# Antibody changes against a Pseudomonas CBM-cenC domain

The surface this antibody covers is a run of strands bearing exposed tyrosines, leucine and methionine, bordered by loops with charged side chains. It belongs to a CBM-cenC domain-containing protein from Pseudomonas, and the binder is an Fv of 230 residues. All structures here are computed, and each effect on binding is a judgment from a predicted interface, with nothing measured.

Target sequence: MDEVELTEVSEPKPTTPTTPTVPSTLAWNFENGAAGWAGFHGTTRLVALGGNTGTSLESYARLYEGSGASIPLQGKVQGGFGYRLAADVMIGRNATIKGLTYGYLYLEDTSGQGRYLPLGMSGTVGGAWSRLQQDVQIPAGTYRRVELLVLGTRKEQSLYLDNVSFNRL

Starting design: VH: EVKLEESGGGLVQPGRSMKLSCVASGFRYDFANRNWVRQSPEKGLEWIAQIQSQNNNFETYYSDSVKGRFTISRDDSKSSVYLQMKNLRSEDMGIYYCTWDTMPTTNWGQGTSVTVSS VL: DVVMTQTPLSLPVSLGDQASISCRSSQSLLDSNGFDSLHWYLQKPGQSPKLLIHRADYYASGVPDRFSGSGSGTDFTLKISRVEAEDLGVYFCSQDYNPRYTFGGGTKLELK

Co-folded model of the target and the binder:
């Protein structure tokens, strides 16, 4: 058993008896599977990219520039709190091509009203990893659907994702 | 992907009023700043007005050429932006585009024509 | 307001020529995250403007390899290595660094 599995990490037990909170840390390294990540306007697969010990998630067969990968997080994030997205991202392997990657958090309230919060952008050339990182304040309220999305680059290029976290600040 | 469709253009007499609408279909972008841009042979492309998202208190900005005469508004429940144009002048004639500042780029509609003629 | 100065205003070419279009801003468009808020559009006759290049040198989907963007800060260039008939039209640069966006005056790429 030589792979590290990413799982949700619960908060440390409080020092006083209080109402439990949702987990403060969520992280994914893709060593043991897609871990709930799926294609968004495209397909995903796991790939080994060489030169490291890790497995990455690839978005391919992409329909639009807004294609990528997503994960449902309902019940795992809390309105009224700040969160930090961090992710390693890479586009294709052609070093002559630049691309942008970007994130969204989709929130749907109990009435069914949805909105997307932007989670930043990162620019890179093909074959080079870069870091997508953004702090966001989630508006107060209760959300019946929450989806974290990492998207980007031209549809003609693959998007690669690794070492993702979405942590309460 | 978002698709934008403007409406409400047409022929109007100088001094009169007209209201343009723009509706988005597909991907919803409540965070997006929404703009109107017009195009005329004399001035080319000219940004007219912007309304920002709820996160920025729906702040509005206007070009000097329309300030005091035009009012931009938005309705996120209808995925729409509007431009109320009062006291129209011949120099307001042109094709009016709505644009959404979606990350990472800006999306454009196909335009609606405004003709100001007596 | 940021003034966008685009040259030349008209660029007559033969098919297969190289083409180069300059855009200069009255202030730096480079933001604190290292992105230039400078974008290039092509408007073909009878159509709305279509994005070619965003943030100086990031290409929109479907843009052919013969297009390239360069520059940073205040000086930007769009190049076409070998002009094809589908490239004819009016090229605009634009800035969205701050509210009150502005556009260059356009460059008409046309056959001699």

The prefixes H: and L: mark the binder's heavy and light chains, and residues without a prefix are the target's. Numbering runs sequentially along each chain and follows no antibody scheme.

At the start, CDR-H1 and CDR-H3 rest on the aromatic patch of Y102, Y104 and Y116. CDR-L2 lies along K98 to L100 and, with the adjoining framework, reaches the loop from R154 to E156. Each mutant is made from the best design so far and compared with it.

## L:D57E

With L:D57E, the modelled complex seems more tightly bound. The aspartate in CDR-L2 packs against K98 and forms a salt bridge with it, and glutamate does the same. Its extra methylene may let the charges pair while the Fv settles differently, since H:Q54 now hydrogen-bonds to Q113 and H:N55 to the Y116 backbone, while H:F27 and H:Y29 give up some aromatic packing. The change is carried forward.

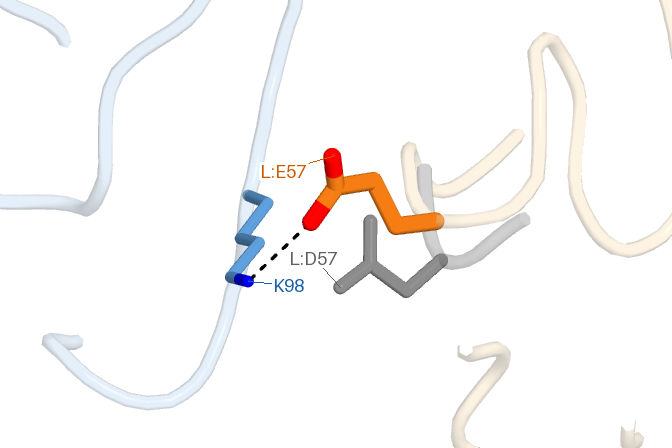
L:D57E beside K98, with the old side chain in gray, the new one in orange and target residues in blue. Each close-up shows one of several predicted models, with close polar atoms joined by dashes; some don't hold up in repeat predictions, and the text doesn't count them.

## L:F35W

For the L:F35W mutant, the predicted verdict is an impaired binder. Both rings at this CDR-L1 position lie against L100, M121 and S122, so the larger indole finds no new partner. Across the interface, the heavy chain trades contacts and loses the hydrogen bonds just gained by H:Q54 and H:N55. The extra bulk may shift the Fv, and phenylalanine stays.

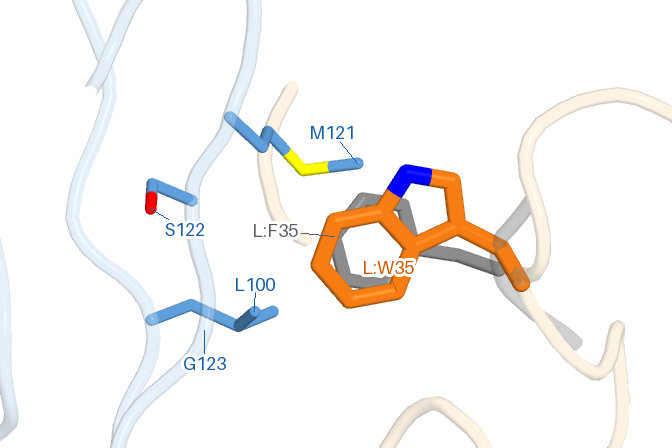
L:F35W with L100, M121, S122 and G123.

## L:Y58P

Introducing L:Y58P is predicted to impair binding severely. The CDR-L2 tyrosine spreads over K98, G99, L100 and G123, where the glycines leave room for a flat ring to approach the backbone. With proline, no reliable binding arrangement emerges, so there are no new contacts to read. Loss of the ring and a constrained loop backbone could both contribute, and the change is dropped.

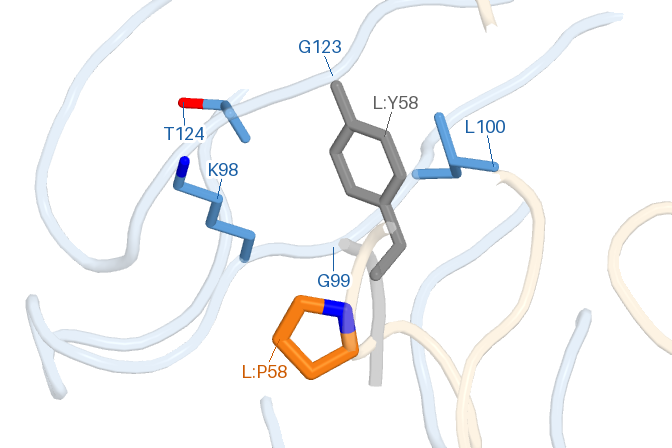
L:Y58P laid onto the earlier design's pose, with K98, G99, L100, G123 and T124.

## L:N33K

The sequence containing L:N33K is expected to bind the target more tightly. Asparagine at this CDR-L1 site makes no lasting contact, whereas lysine hydrogen-bonds to Q134, plausibly because it has the length to get there. In CDR-H3, H:M103 gains a backbone hydrogen bond to Y104 and packing on P118, although a few other heavy-chain contacts lapse, including the H:Q54 bond to Q113. The lysine joins L:E57 in the best design so far.

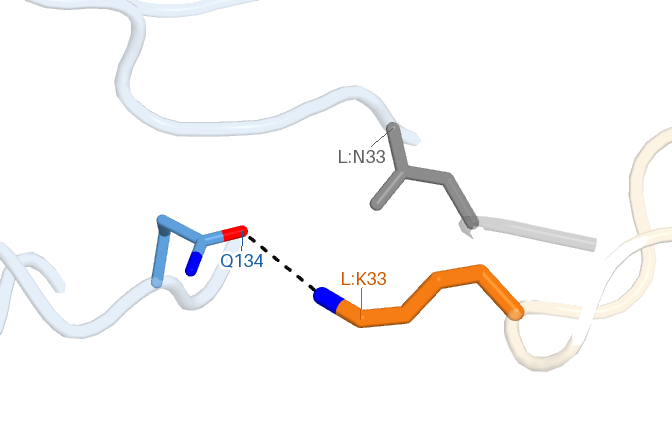
L:N33K and its neighbor Q134.

## L:S61N

All told, the L:S61N mutant is predicted to bind about as well as the best design so far. Serine at the end of CDR-L2 touches K155 and hydrogen-bonds to its backbone, and asparagine takes over both roles. New contacts from H:T105 to E65 and from the L:A60 backbone to R154 bring no clear benefit, so serine remains.

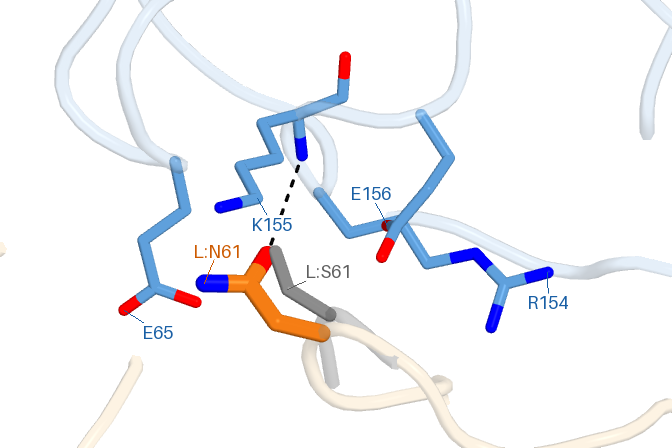
L:S61N among E65, R154, K155 and E156.

## L:Y58I

With L:Y58I, the computed complex seems more loosely bound. Isoleucine still touches K98, G99 and L100, but it falls short of G123. Its neighbor L:Y59 also loses its packing on I97 and its backbone hydrogen bond with K98. A branched aliphatic group apparently cannot stand in for the long, flat ring, and tyrosine is retained.

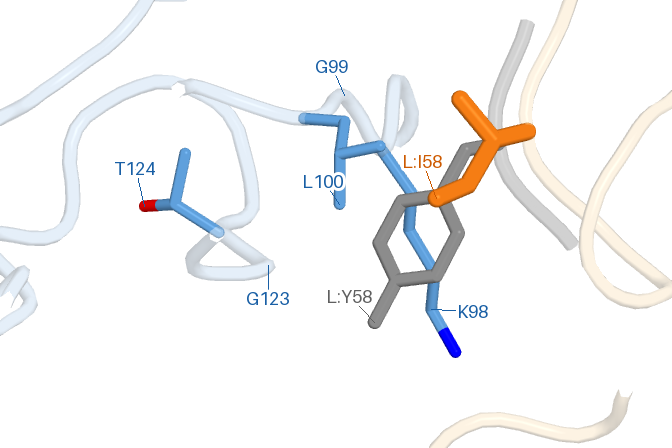
L:Y58I with K98, G99, L100, G123 and T124.

## H:P104A

The prediction for H:P104A is an improved binder. Proline in CDR-H3 packs on L100 and Y102, and the smaller alanine keeps these partners, so the local contacts do not explain the gain. Further off, H:V2 and the H:F27 backbone engage Y64 and H:Q54 recovers its bond to Q113, while H:N55 and H:M103 lose hydrogen bonds and L:H54 leaves L100. Opening the proline ring may allow the Fv to reseat. This mutant becomes the best design so far.

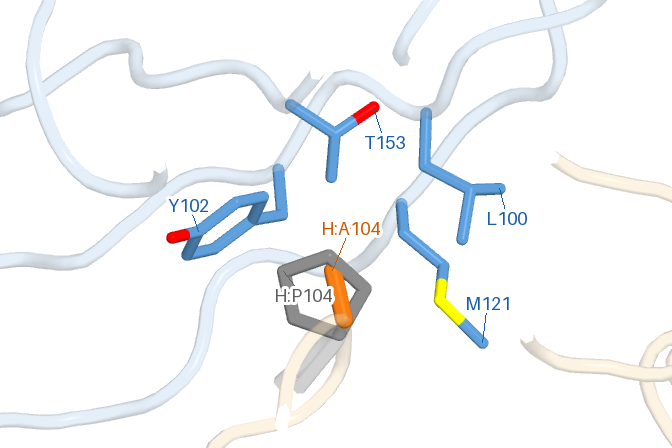
H:P104A with L100, Y102, M121 and T153.

## L:S61L

When introduced into this binder, L:S61L sharply impairs predicted binding. In the current design the serine hydrogen-bonds to E65, E156 and the K155 backbone, and its own backbone bonds to E65. Leucine merely rests against K155, and H:V2 and H:F27 lose their recently gained contacts with Y64. A purely hydrophobic group is probably costly among these charges, and it is not kept.

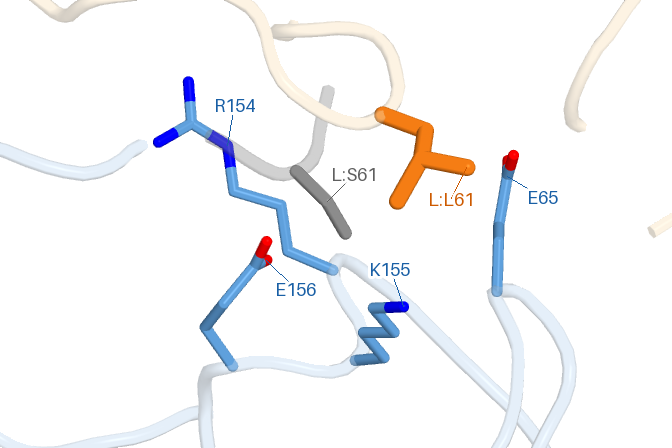
L:S61L among E65, R154, K155 and E156.

## L:S61Q

The sequence containing L:S61Q is expected to bind with essentially unchanged tightness. Like leucine, glutamine only packs on K155 and makes none of the serine's hydrogen bonds. The H:E1 salt bridge to K155 and the H:F27 bond to Y64 also disappear. Losing the serine's bonds therefore cannot by itself explain the leucine result, and the likelier distinction is that an amide is comfortable in polar, watery surroundings. Serine stays.

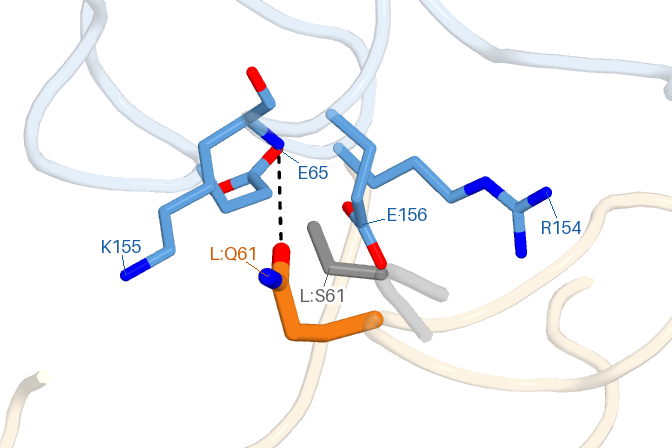
L:S61Q with E65, R154, K155 and E156.

## L:Y58T

Overall, the L:Y58T mutant is predicted to bind far more weakly. Threonine holds on to G99 and L100 but misses both K98 and G123, covering even less of the tyrosine's footprint than isoleucine does. H:N55 also comes away from Y116 and L117, and H:F27 loses its bond to Y64. A hydroxyl on a short side chain seems no substitute for the ring, so the change is discarded.

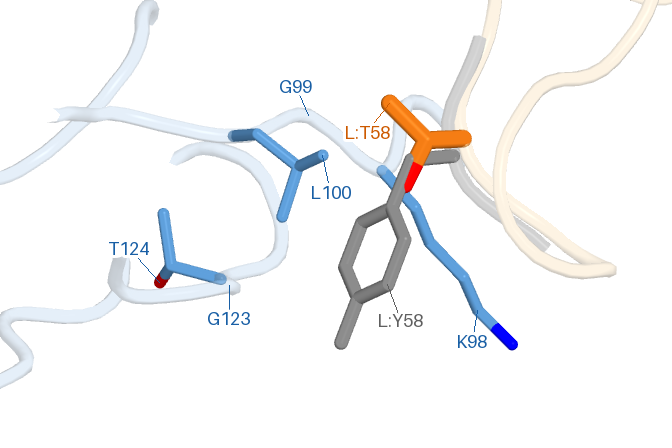
L:Y58T with K98, G99, L100, G123 and T124.

## L:S61H

With L:S61H, the modelled complex seems just as tightly bound. Histidine packs against K155 and E156 in place of the serine's hydrogen bonds, and the rest of the interface holds. That a ring fits here suggests leucine's difficulty lies in its lack of polarity more than its size. The best design so far is unchanged.

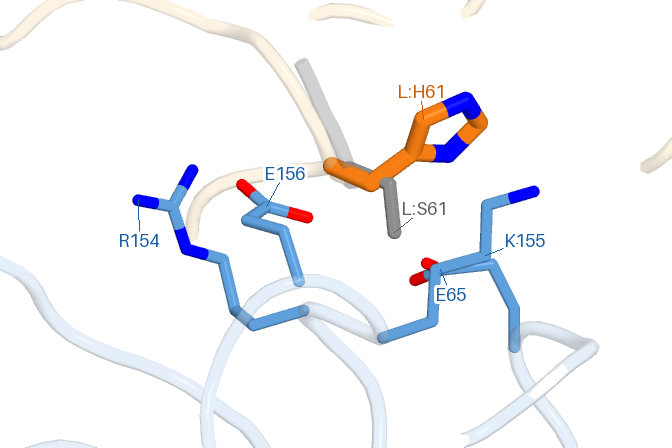
L:S61H beside E65, R154, K155 and E156.

## H:F31Y

For H:F31Y, the computed verdict is an equivalent binder. This CDR-H1 phenylalanine packs on Y104 and Y116, and tyrosine preserves that aromatic cluster. The added hydroxyl finds no target partner, which fits the neutral result, and phenylalanine is kept.

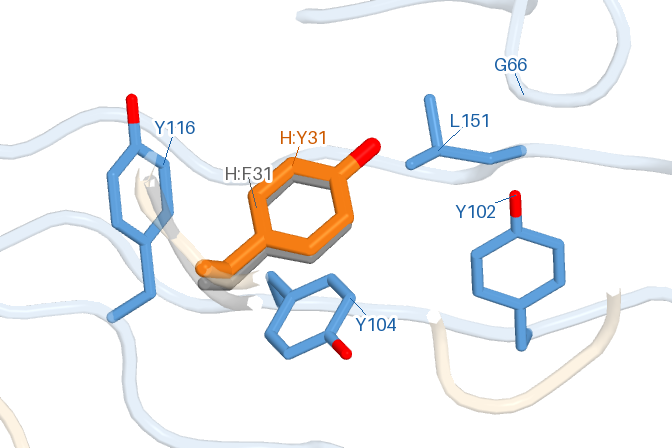
H:F31Y with G66, Y102, Y104, Y116 and L151.

## H:F31H

Introducing H:F31H is predicted to impair binding. Histidine still touches Y104 and Y116 and even adds a hydrogen bond to Y104. In CDR-H2, however, H:Q54 loses its packing on Q113, and H:N55 exchanges packing on Y116 and L117 for a bond to the Y116 backbone. The smaller, more polar ring probably suits this patch less well than a six-membered one, and the change is dropped.

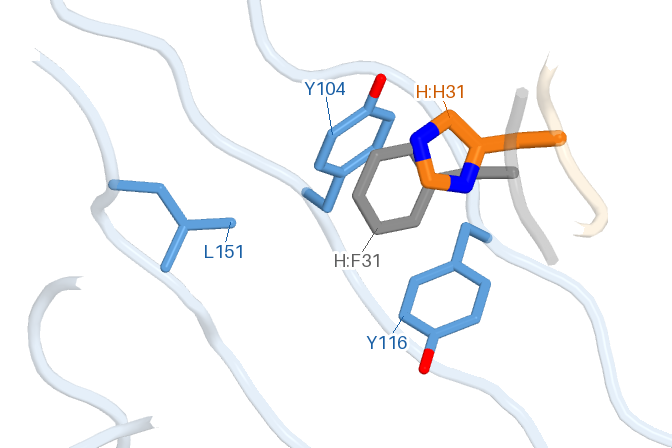
H:F31H with Y104, Y116 and L151.

## H:F27P

The sequence containing H:F27P is expected to bind about as tightly as before. Phenylalanine here in CDR-H1 contacts F40, H41, Y64 and G66, with a backbone hydrogen bond to Y64. Proline retains only the packing on H41 and Y64, while H:Y29 picks up packing on G66. The lost contacts appear dispensable, but nothing is gained overall and phenylalanine remains.

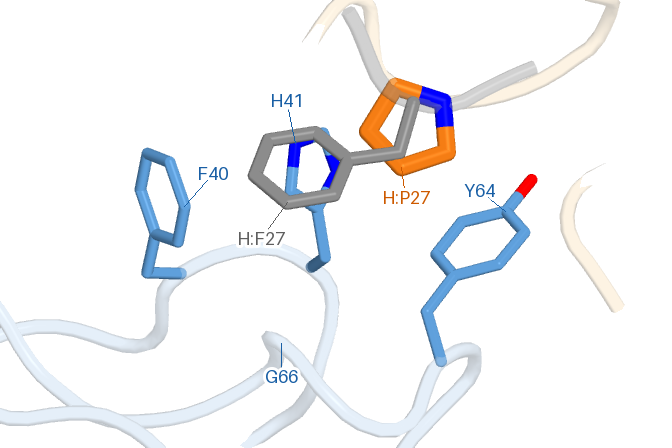
H:F27P with F40, H41, Y64 and G66.

## The resulting design

The best design overall carries L:D57E, L:N33K and H:P104A. It is predicted to bind far better than the starting Fv, with a confidently modelled interface.

Final design: VH: EVKLEESGGGLVQPGRSMKLSCVASGFRYDFANRNWVRQSPEKGLEWIAQIQSQNNNFETYYSDSVKGRFTISRDDSKSSVYLQMKNLRSEDMGIYYCTWDTMATTNWGQGTSVTVSS VL: DVVMTQTPLSLPVSLGDQASISCRSSQSLLDSKGFDSLHWYLQKPGQSPKLLIHRAEYYASGVPDRFSGSGSGTDFTLKISRVEAEDLGVYFCSQDYNPRYTFGGGTKLELK

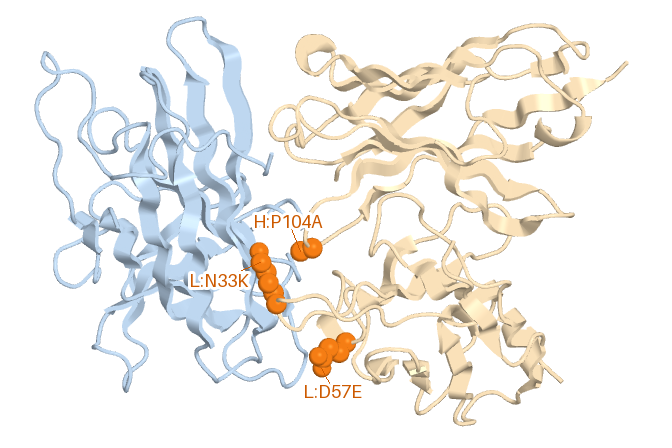
The whole final complex, with the target in pale blue, the binder in pale orange and side chains that differ from the start as orange spheres.

## What this target wants from a binder

The predictions favor flat aromatic rings over the target's strands. L:Y58, spanning K98 to G123, is the most demanding position tested, and isoleucine, threonine and proline should all be avoided there. Against Y104 and Y116, position H:31 takes phenylalanine or tyrosine better than histidine. Larger is not automatically better, since phenylalanine is preferred to tryptophan at L:35, and alanine to proline at H:104 beside L100 and Y102. The ring at H:27, by contrast, can be spared despite its broad footprint.

At the polar margins, the models favor reach, with glutamate at L:57 for K98 and lysine at L:33 for Q134. Position L:61, beside E65, K155 and E156, accepts serine, asparagine, glutamine or histidine, but leucine is strongly disfavored. Keeping that side chain polar appears to matter more than preserving any particular hydrogen bond.